# Mutational analysis of a minibinder against a bacterial PBP domain-containing protein

A tryptophan, set on a helix among leucines and lysines, marked the site studied on the target, a bacterial PBP domain-containing protein. All structures and binding outcomes described here came from computation rather than measurement.

Target sequence: MTTTNKILFGLLIWAASANGQVAVIAHKAAPLDSLTKAQLLDYYSCEVKHWSKNQPVLVVDLKQQSEAKAAFYRFLGITASRMKSIWLKKLLMGEGVEPLVVKSEEEMLKKVASTPGALGFISADKVTDEVKTLLRITSTEKQP

Starting binder sequence (66 residues): SLIDETRRLLAEAARKAKASGDPRKIRIARRGVDLFEDMIEEGDVKDDPLREHIGDIRSLIAEIEA

A model of the two together, with the target as the first chain:
């Protein structure tokens, strides 16, 4: 019933793919419209724990191995394994909580859309208007 | 190695939680074991020596749940 509208932009899908491989997404209530790379790293590593007063950041990680996940962590300049070690250390020190974990990009979209404060990532061609896009990451972006 | 350093940190936290008897510290250690398992899975899908740490994790969980 709703699946036919997913192809409404068939001619424009190619242009959207050329603009970015990964979208950094947040719940629509997020008080920011965009993120820098440094801000994204600070949020994902739990260095900055709040969007604003009384609005905690809830990091969502993807268990499934995918090109989007690889591109996301490559952009941040940190491996998924090293990020997990950072989360574990902060958990044990009482300085943060472990991320929410989803198994698929479909679950990522649903979790971020339904969870105030959620911050996640998804393949750019799978983003819908149910979430807010804060940043688009290209697969050709160089790491300094 | 990062895995060895992380395992030592988690094992120490688990021992302290067990010695304290504090249910909140025990729950944090259990969540830490879950996260450590995920970390191993990220880095060692193809590496047999890292799979031996799964057995260590199971033993650690048994210690903190007793």
């Amino acid at each position: 019933m709703t699946t036919t509208n997913k192809i409404l932009f068939g001619l424009l899908i190619w242009a959207a793919s050329a603009n970015g491989q990964v979208a950094v997404i947040a719940h629509k209530a997020a008080p920011l419209d965009s993120l820098t790379k440094a801000q994204l790293l600070d949020y994902y590593s739990c260095e900055v724990k709040h969007w604003s007063k009384n609005q905690p950041v809830l990091v969502v990680d993807l268990k499934q191995q995918s090109e989007a996940k690889a591109a996301f962590y490559r952009f941040l300049g940190i491996t998924a394994s090293r990020m997990k070690s950072i989360w574990l250390k902060k958990l044990l020190m009482g300085e943060g909580v472990e991320p929410l974990v989803v198994k698929s990009e479909e679950e990522m979209l649903k979790k971020v859309a339904s969870t105030p404060g959620a911050l996640g990532f998804i393949s750019a061609d799978k983003v819908t208007d149910e979430v807010k896009t804060l940043l688009r990451i290209t697969s050709t972006e160089k790491q300094p | 190695s990062l895995i060895d350093e992380t395992r030592r940190l988690l094992a120490e936290a688990a021992r302290k939680a067990k010695a304290s008897g504090d249910p909140r510290k025990i729950r944090i250690a259990r969540r830490g074991v879950d996260l450590f398992e995920d970390m191993i899975e990220e880095g060692d899908v193809k590496d047999d020596p890292l799979r031996e740490h799964i057995g260590d994790i199971r033993s650690l969980i048994a210690e903190i749940e007793a």

In the starting model, the binder's first two helices covered target Trp87, Leu88, Leu91 and Leu92, while its Asp38, Glu41 and Glu42 paired with target lysines. Each round mutated the best binder so far, termed the template, and was compared with it.

Round 1. With Phe36 to Trp, in helix 2, predicted binding went down. The phenylalanine had only grazed target Leu88, whereas the tryptophan rested against it. However, binder Ala13 lost target Leu92, and binder Glu42 lost target Ala80 and Ser81, suggesting that the larger ring was accommodated at a cost elsewhere.

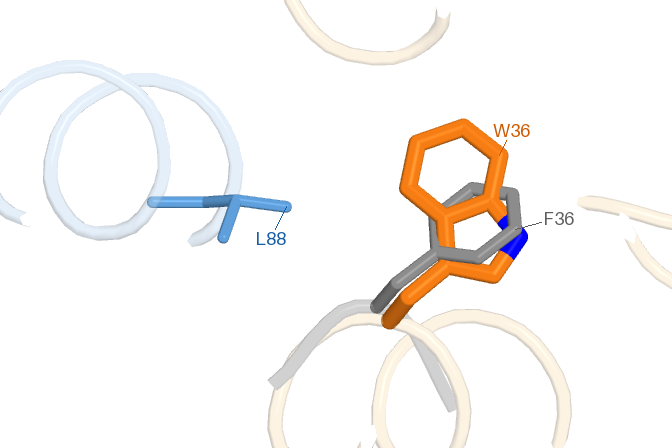
Binder Phe36 to Trp beside target Leu88, with the old side chain gray, the new one orange and the target blue. In every panel, a dashed line is a polar contact in that particular model; the text goes by what most predictions agree on, which may be fewer bonds.

Round 2. Leu2 to Ser (helix 1) with Arg31 to Lys (helix 2) was a probable wash, and the template was retained. Serine gave up the leucine's packing against target Arg82 and Ser85, and lysine lacked the arginine's salt bridge to target Glu98. Binder Arg27 paired with that glutamate instead, perhaps offsetting part of the loss.

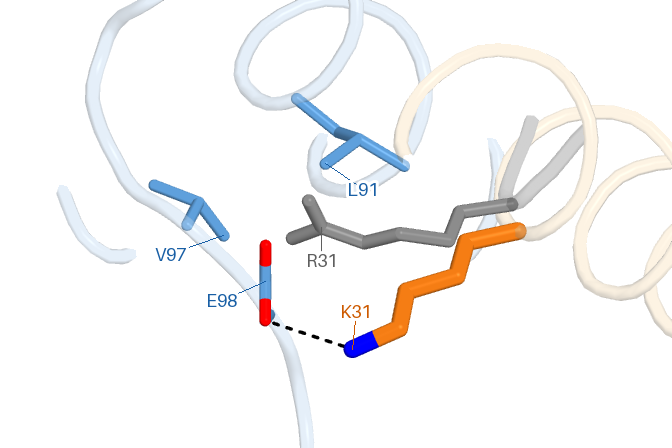
Binder Arg31 to Lys, with target Leu91, Val97 and Glu98.

Round 3. Grafting Glu42 to Asn onto the template greatly loosened its predicted grip. This helix 2 glutamate had formed salt bridges with target Lys69 and Lys84, hydrogen-bonded to Gln65 and lain against Ala80 and Ser81. The shorter, neutral asparagine merely brushed target Lys63 and Lys84, so both reach and charge probably mattered in this basic patch.

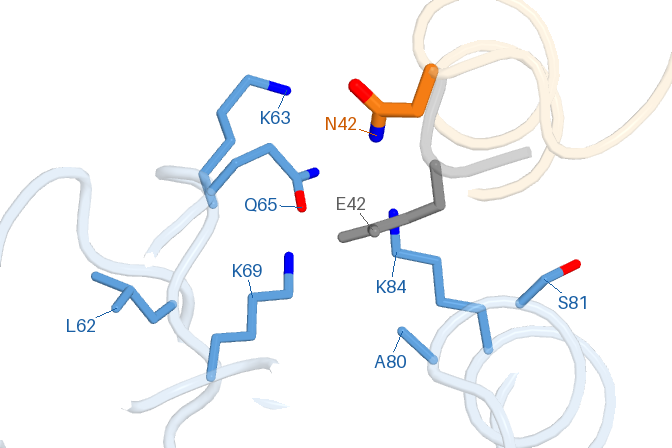
Binder Glu42 to Asn, with target residues including Gln65, Lys69 and Lys84.

Round 4. With Arg31 to Ser, computed binding fell. Arginine had laid its long side chain against target Leu91 while pairing its charge with target Glu98. Serine offered a hydrogen bond to the glutamate, apparently a poor substitute for a long, positively charged residue.

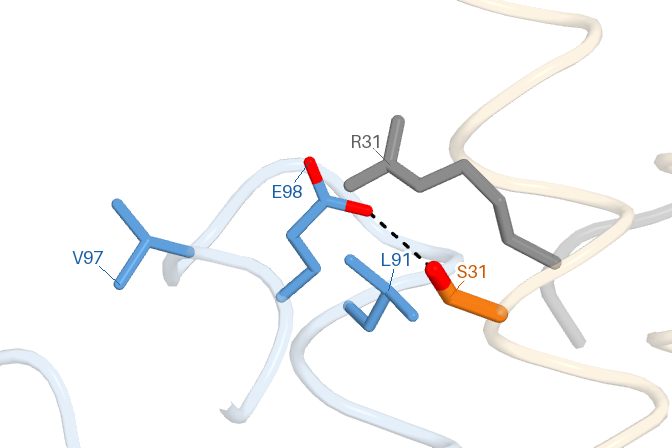
Binder Arg31 to Ser, with target Leu91, Val97 and Glu98.

Round 5. Leu2 to Met, Leu10 to Phe and Gly32 to Gln together were a probable severe impairment. In the template, binder Leu10 touched target Leu92, and binder Gly32 lay close to target Leu88 and Leu91. The variant could not be placed reliably on the target, so crowding of these leucines remained a conjecture.

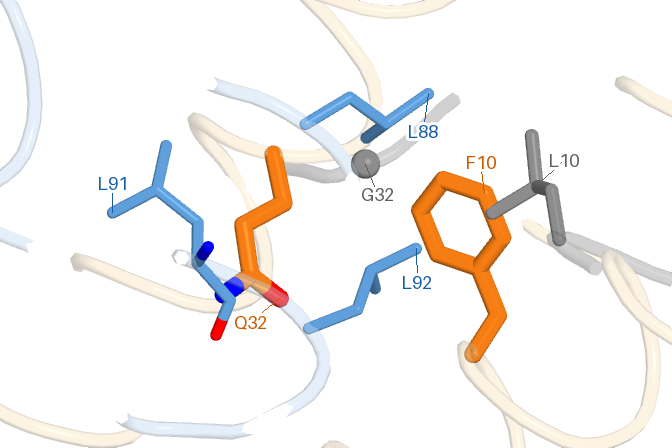
Binder Gly32 to Gln and Leu10 to Phe, with target Leu88, Leu91 and Leu92.

Round 6. Introducing Leu10 to Glu, Gly32 to Phe and Leu35 to Met greatly weakened the predicted hold on the target. Binder Leu35 had sat against target Lys84, Trp87 and Leu88, but no dependable arrangement emerged for the variant. A charge facing target Leu92 or a ring replacing the glycine could each have disrupted the hydrophobic face.

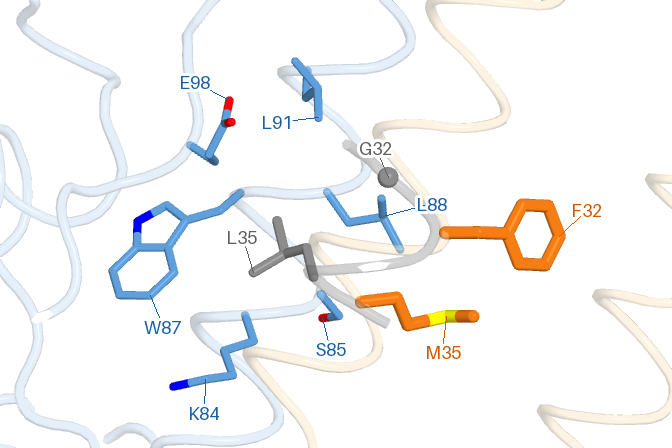
Binder Leu35 to Met and Gly32 to Phe, laid onto the earlier pose, near target Trp87, Leu88 and Leu91.

Round 7. With Arg31 to Trp, Leu35 to Met and Glu41 to Trp, predicted binding declined. Binder Trp31 spread over target Trp87, Leu88, Leu91, Glu98 and Pro99, but binder Met35 retained only target Lys84, and binder Trp41 found no stable partner. The binder shifted, and the new aromatic packing seemingly failed to repay losses that included salt bridges to target Glu98 and Lys63.

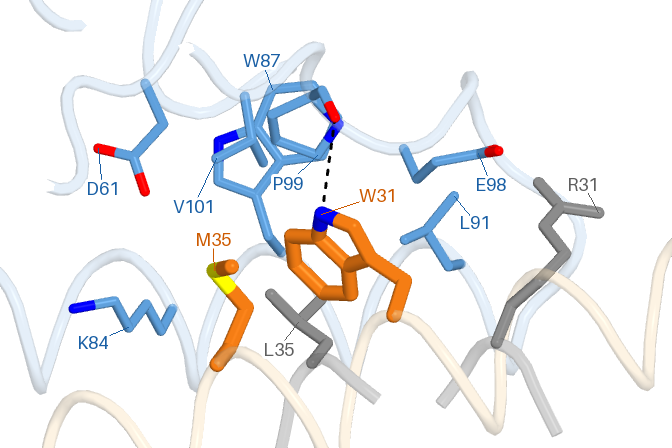
Binder Arg31 to Trp and Leu35 to Met, near target Lys84, Trp87, Leu91 and Glu98.

Round 8. Thr6 to Gly, in helix 1, was a probable improvement, and the variant became the template. Threonine had pressed against target Leu88, which glycine scarcely reached. The contacts did not explain the gain, although removing a branched, partly polar side chain may have eased the fit against that leucine.

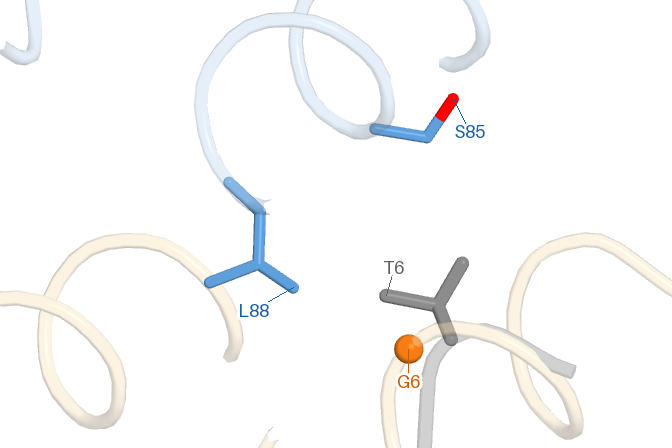
Binder Thr6 to Gly, with target Ser85 and Leu88.

Round 9. Grafting Ala13 to Met (helix 1) and Gly43 to Gln (helix 2) onto the new template loosened its modelled grip. Methionine touched target Leu92, as alanine had, and glutamine added packing and a hydrogen bond at target Ser81, which glycine had only skimmed. These contacts gave no clear reason for the decline.

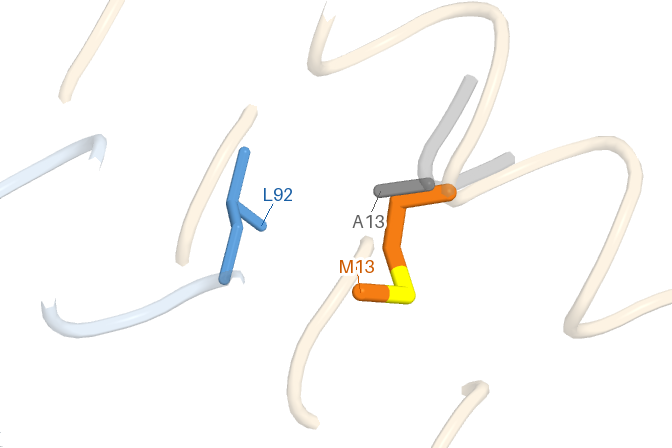
Binder Ala13 to Met, with target Leu92.

Round 10. With Gly43 to His alone, predicted binding dropped. Histidine also hydrogen-bonded to target Ser81, while neighbouring binder Glu42 traded its packing against target Ala80 and Lys84 for a salt bridge to the latter. Together with round 9, this suggested that a bulky side chain here cost more than its hydrogen bond returned.

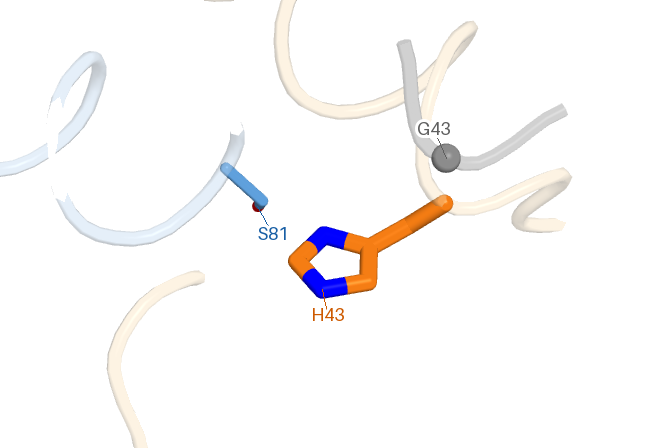
Binder Gly43 to His, with target Ser81.

Round 11. Leu2 to Ala, Gly32 to Glu and Glu41 to Lys amounted to a probable major impairment. The binder moved, with positions 2 and 41 losing target Arg82 and Lys63, respectively. Binder Glu32 lay against target Leu88 and Leu92, where a carboxylate would be costly to bury, although its effect was not isolated.

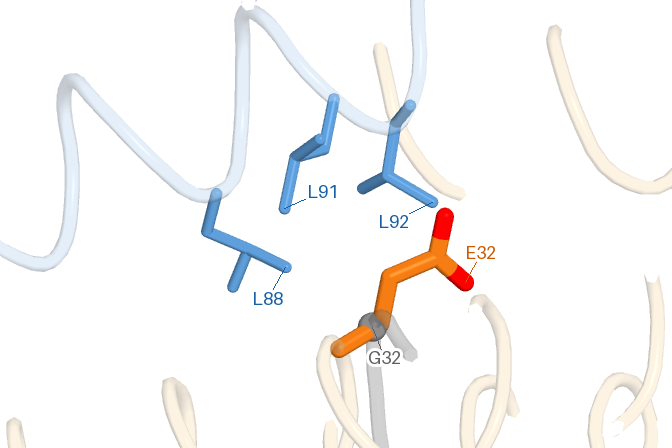
Binder Gly32 to Glu, with target Leu88, Leu91 and Leu92.

Round 12. Adding Leu9 to Phe, Leu10 to Phe and Arg31 to Val sharply loosened the template's predicted grip. The two helix 1 leucines had contacted target Lys89 and Leu92, and valine could not reproduce the arginine's salt bridge to target Glu98. The modelled complex was too uncertain to reveal a cause.

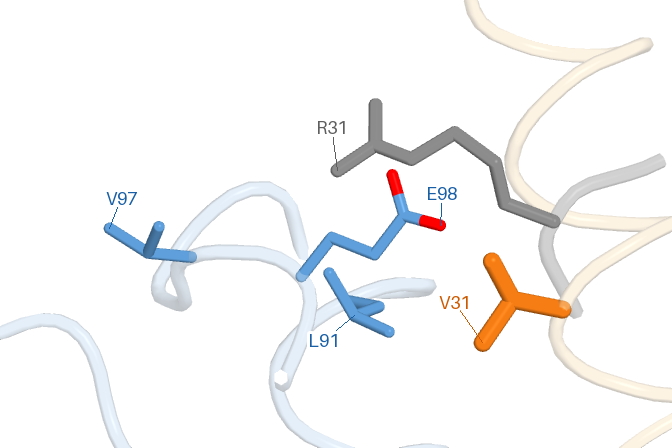
Binder Arg31 to Val, with target Leu91, Val97 and Glu98.

Round 13. With Arg31 to Phe, computed binding fell steeply. The ring met target Leu91 and Pro99 rather than Leu91 and Glu98, and the binder shifted, pulling its Leu35 and Phe36 off target Leu88. Binder Arg27 again paired with target Glu98, which apparently could not make up for the disturbed hydrophobic centre.

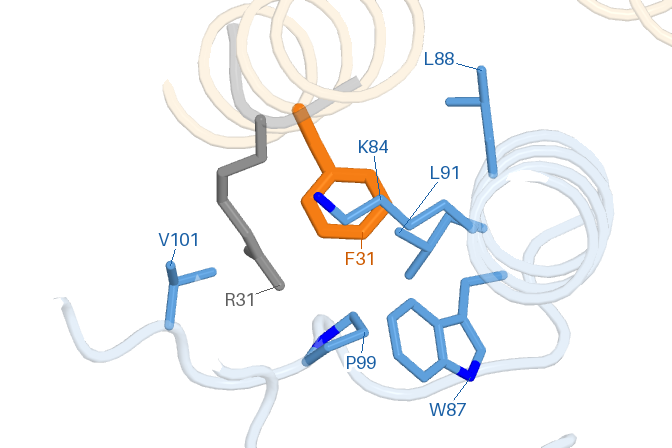
Binder Arg31 to Phe, with the old binder laid onto the new pose, near target Leu88, Leu91 and Pro99.

Round 14. Leu35 to Phe was a probable large impairment. Phenylalanine kept the leucine's contacts with target Trp87 and Leu88 and also reached Lys84, Glu98 and Pro99. Meanwhile, binder Asp38 lost its salt bridge to target Lys63, and binder Met39 left target Ser85. The ring was plausibly too large to let its neighbours settle.

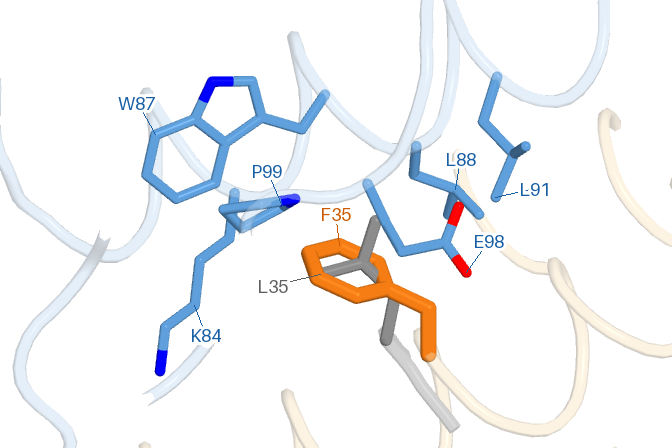
Binder Leu35 to Phe, near target Lys84, Trp87, Leu88 and Pro99.

Round 15. Grafting Met39 to Asp and Glu41 to Asp onto helix 2 greatly weakened the predicted hold. Binder Asp39 bridged to target Lys84 but lacked the methionine's packing against Lys84 and Ser85, and binder Asp41 no longer engaged target Lys63. Binder Glu42 also lost its hydrogen bond to target Gln65. Complementary charge seemed insufficient without side-chain length.

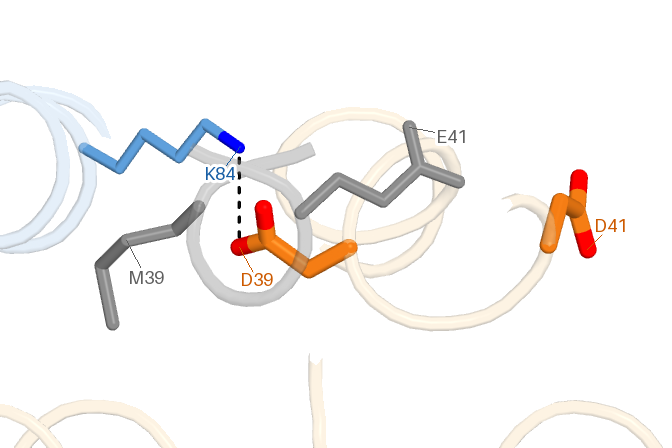
Binder Met39 to Asp and Glu41 to Asp near target Lys84, with the old binder laid onto the new pose.

Round 16. With Glu42 to Leu, predicted binding went down. Leucine preserved the packing against target Ala80, Ser81 and Lys84 but not the polar bonds to Gln65 and Lys69. The penalty was milder than for asparagine on the earlier template, consistent with glutamate contributing through both its carbon chain and its carboxylate.

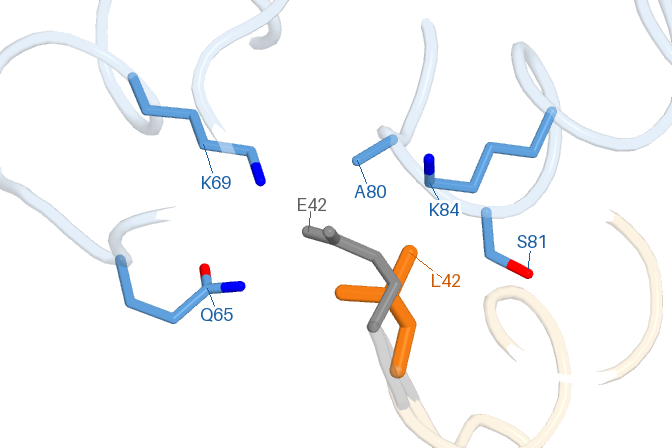
Binder Glu42 to Leu, with target Gln65, Lys69, Ala80, Ser81 and Lys84.

Round 17. Leu2 to Asp with Ala11 to Asn was a probable improvement, and both entered the template. Where leucine had simply leaned on target Arg82, aspartate added a salt bridge to it and a hydrogen bond to target Ser85. Binder position 11 made no lasting target contact before or after. The new polar bonds offered a plausible explanation, but neither mutation was tested alone.

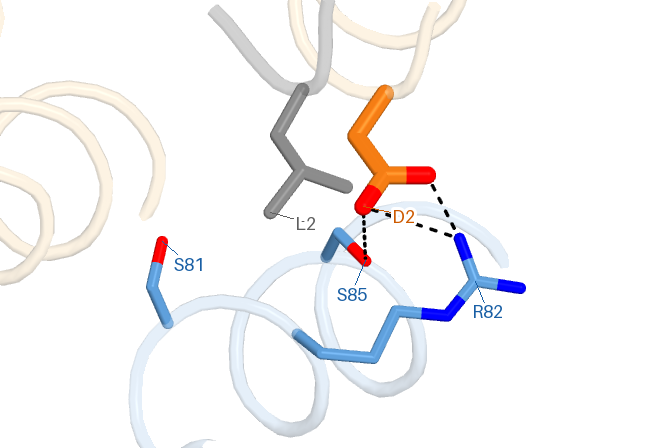
Binder Leu2 to Asp, with target Ser81, Arg82 and Ser85.

Round 18. Introducing Asp2 to Leu and Met39 to Arg greatly loosened the modelled grip. The reversion removed the polar bonds to target Arg82 and Ser85. Binder Arg39 hydrogen-bonded to that serine but lost the methionine's contact with target Lys84, and binder Arg31 parted from target Glu98. Added positive charge beside a basic surface may have contributed.

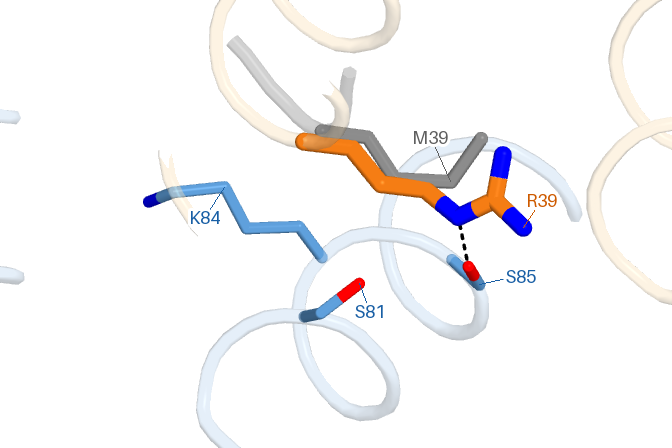
Binder Met39 to Arg, with target Ser81, Lys84 and Ser85.

Round 19. With Asp38 to Ser, His53 to Phe and Ser59 to Arg, predicted binding went up, and all three were kept. Binder position 38 exchanged a salt bridge to target Lys63 for a hydrogen bond to target Lys84, and the backbone of binder Met39 gained one to target Ser81. Positions 53 and 59, in binder helix 3, had no persistent target contact but could have acted indirectly, so the gain could not be assigned to serine alone.

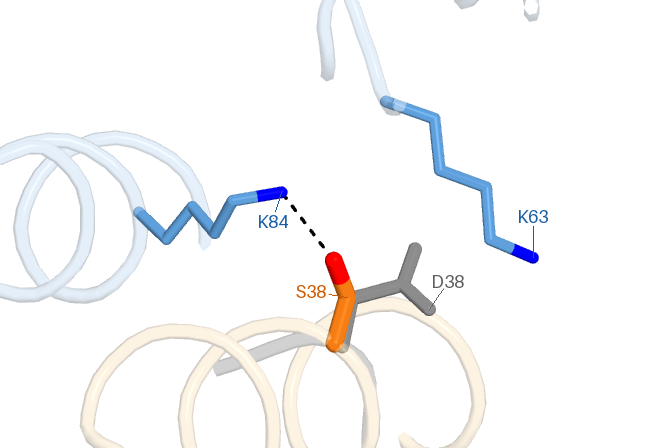
Binder Asp38 to Ser, with target Lys63 and Lys84.

The round 19 design was the best overall, with a confidently modelled interface and far better predicted binding than the start. It carried Leu2 to Asp, Thr6 to Gly, Ala11 to Asn, Asp38 to Ser, His53 to Phe and Ser59 to Arg.

Final binder sequence: SDIDEGRRLLNEAARKAKASGDPRKIRIARRGVDLFESMIEEGDVKDDPLREFIGDIRRLIAEIEA

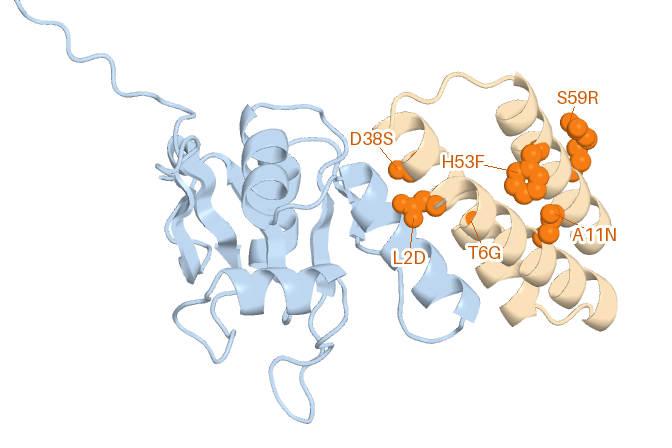
The final complex, with the target pale blue, the binder pale orange and side chains differing from the start as orange spheres.

Overall, the predictions favored a hydrophobic centre without added bulk: binder Leu9 and Leu10 against target Leu92, binder Leu35 against target Trp87 and Leu88, and binder Phe36 against that same Leu88. Binder Met39 supplied a long, neutral chain along target Lys84 and Ser85. Glycine was preferred at binder positions 6 and 43, and possibly at 32, which was changed only in combination.

Around this centre, they favored polar residues able to reach their partners, notably binder Arg31 at target Glu98 and binder Glu42 at target Gln65 and Lys69. Binder Asp2 facing target Arg82 and binder Ser38 facing target Lys84 each belonged to a favorable combination. The predictions argued against aromatic rings at binder positions 31 and 35, a larger ring at 36, loss of the acid at 42 and, less certainly, either charge at 39. Extra contacts at one position were often a poor trade when they displaced established ones elsewhere.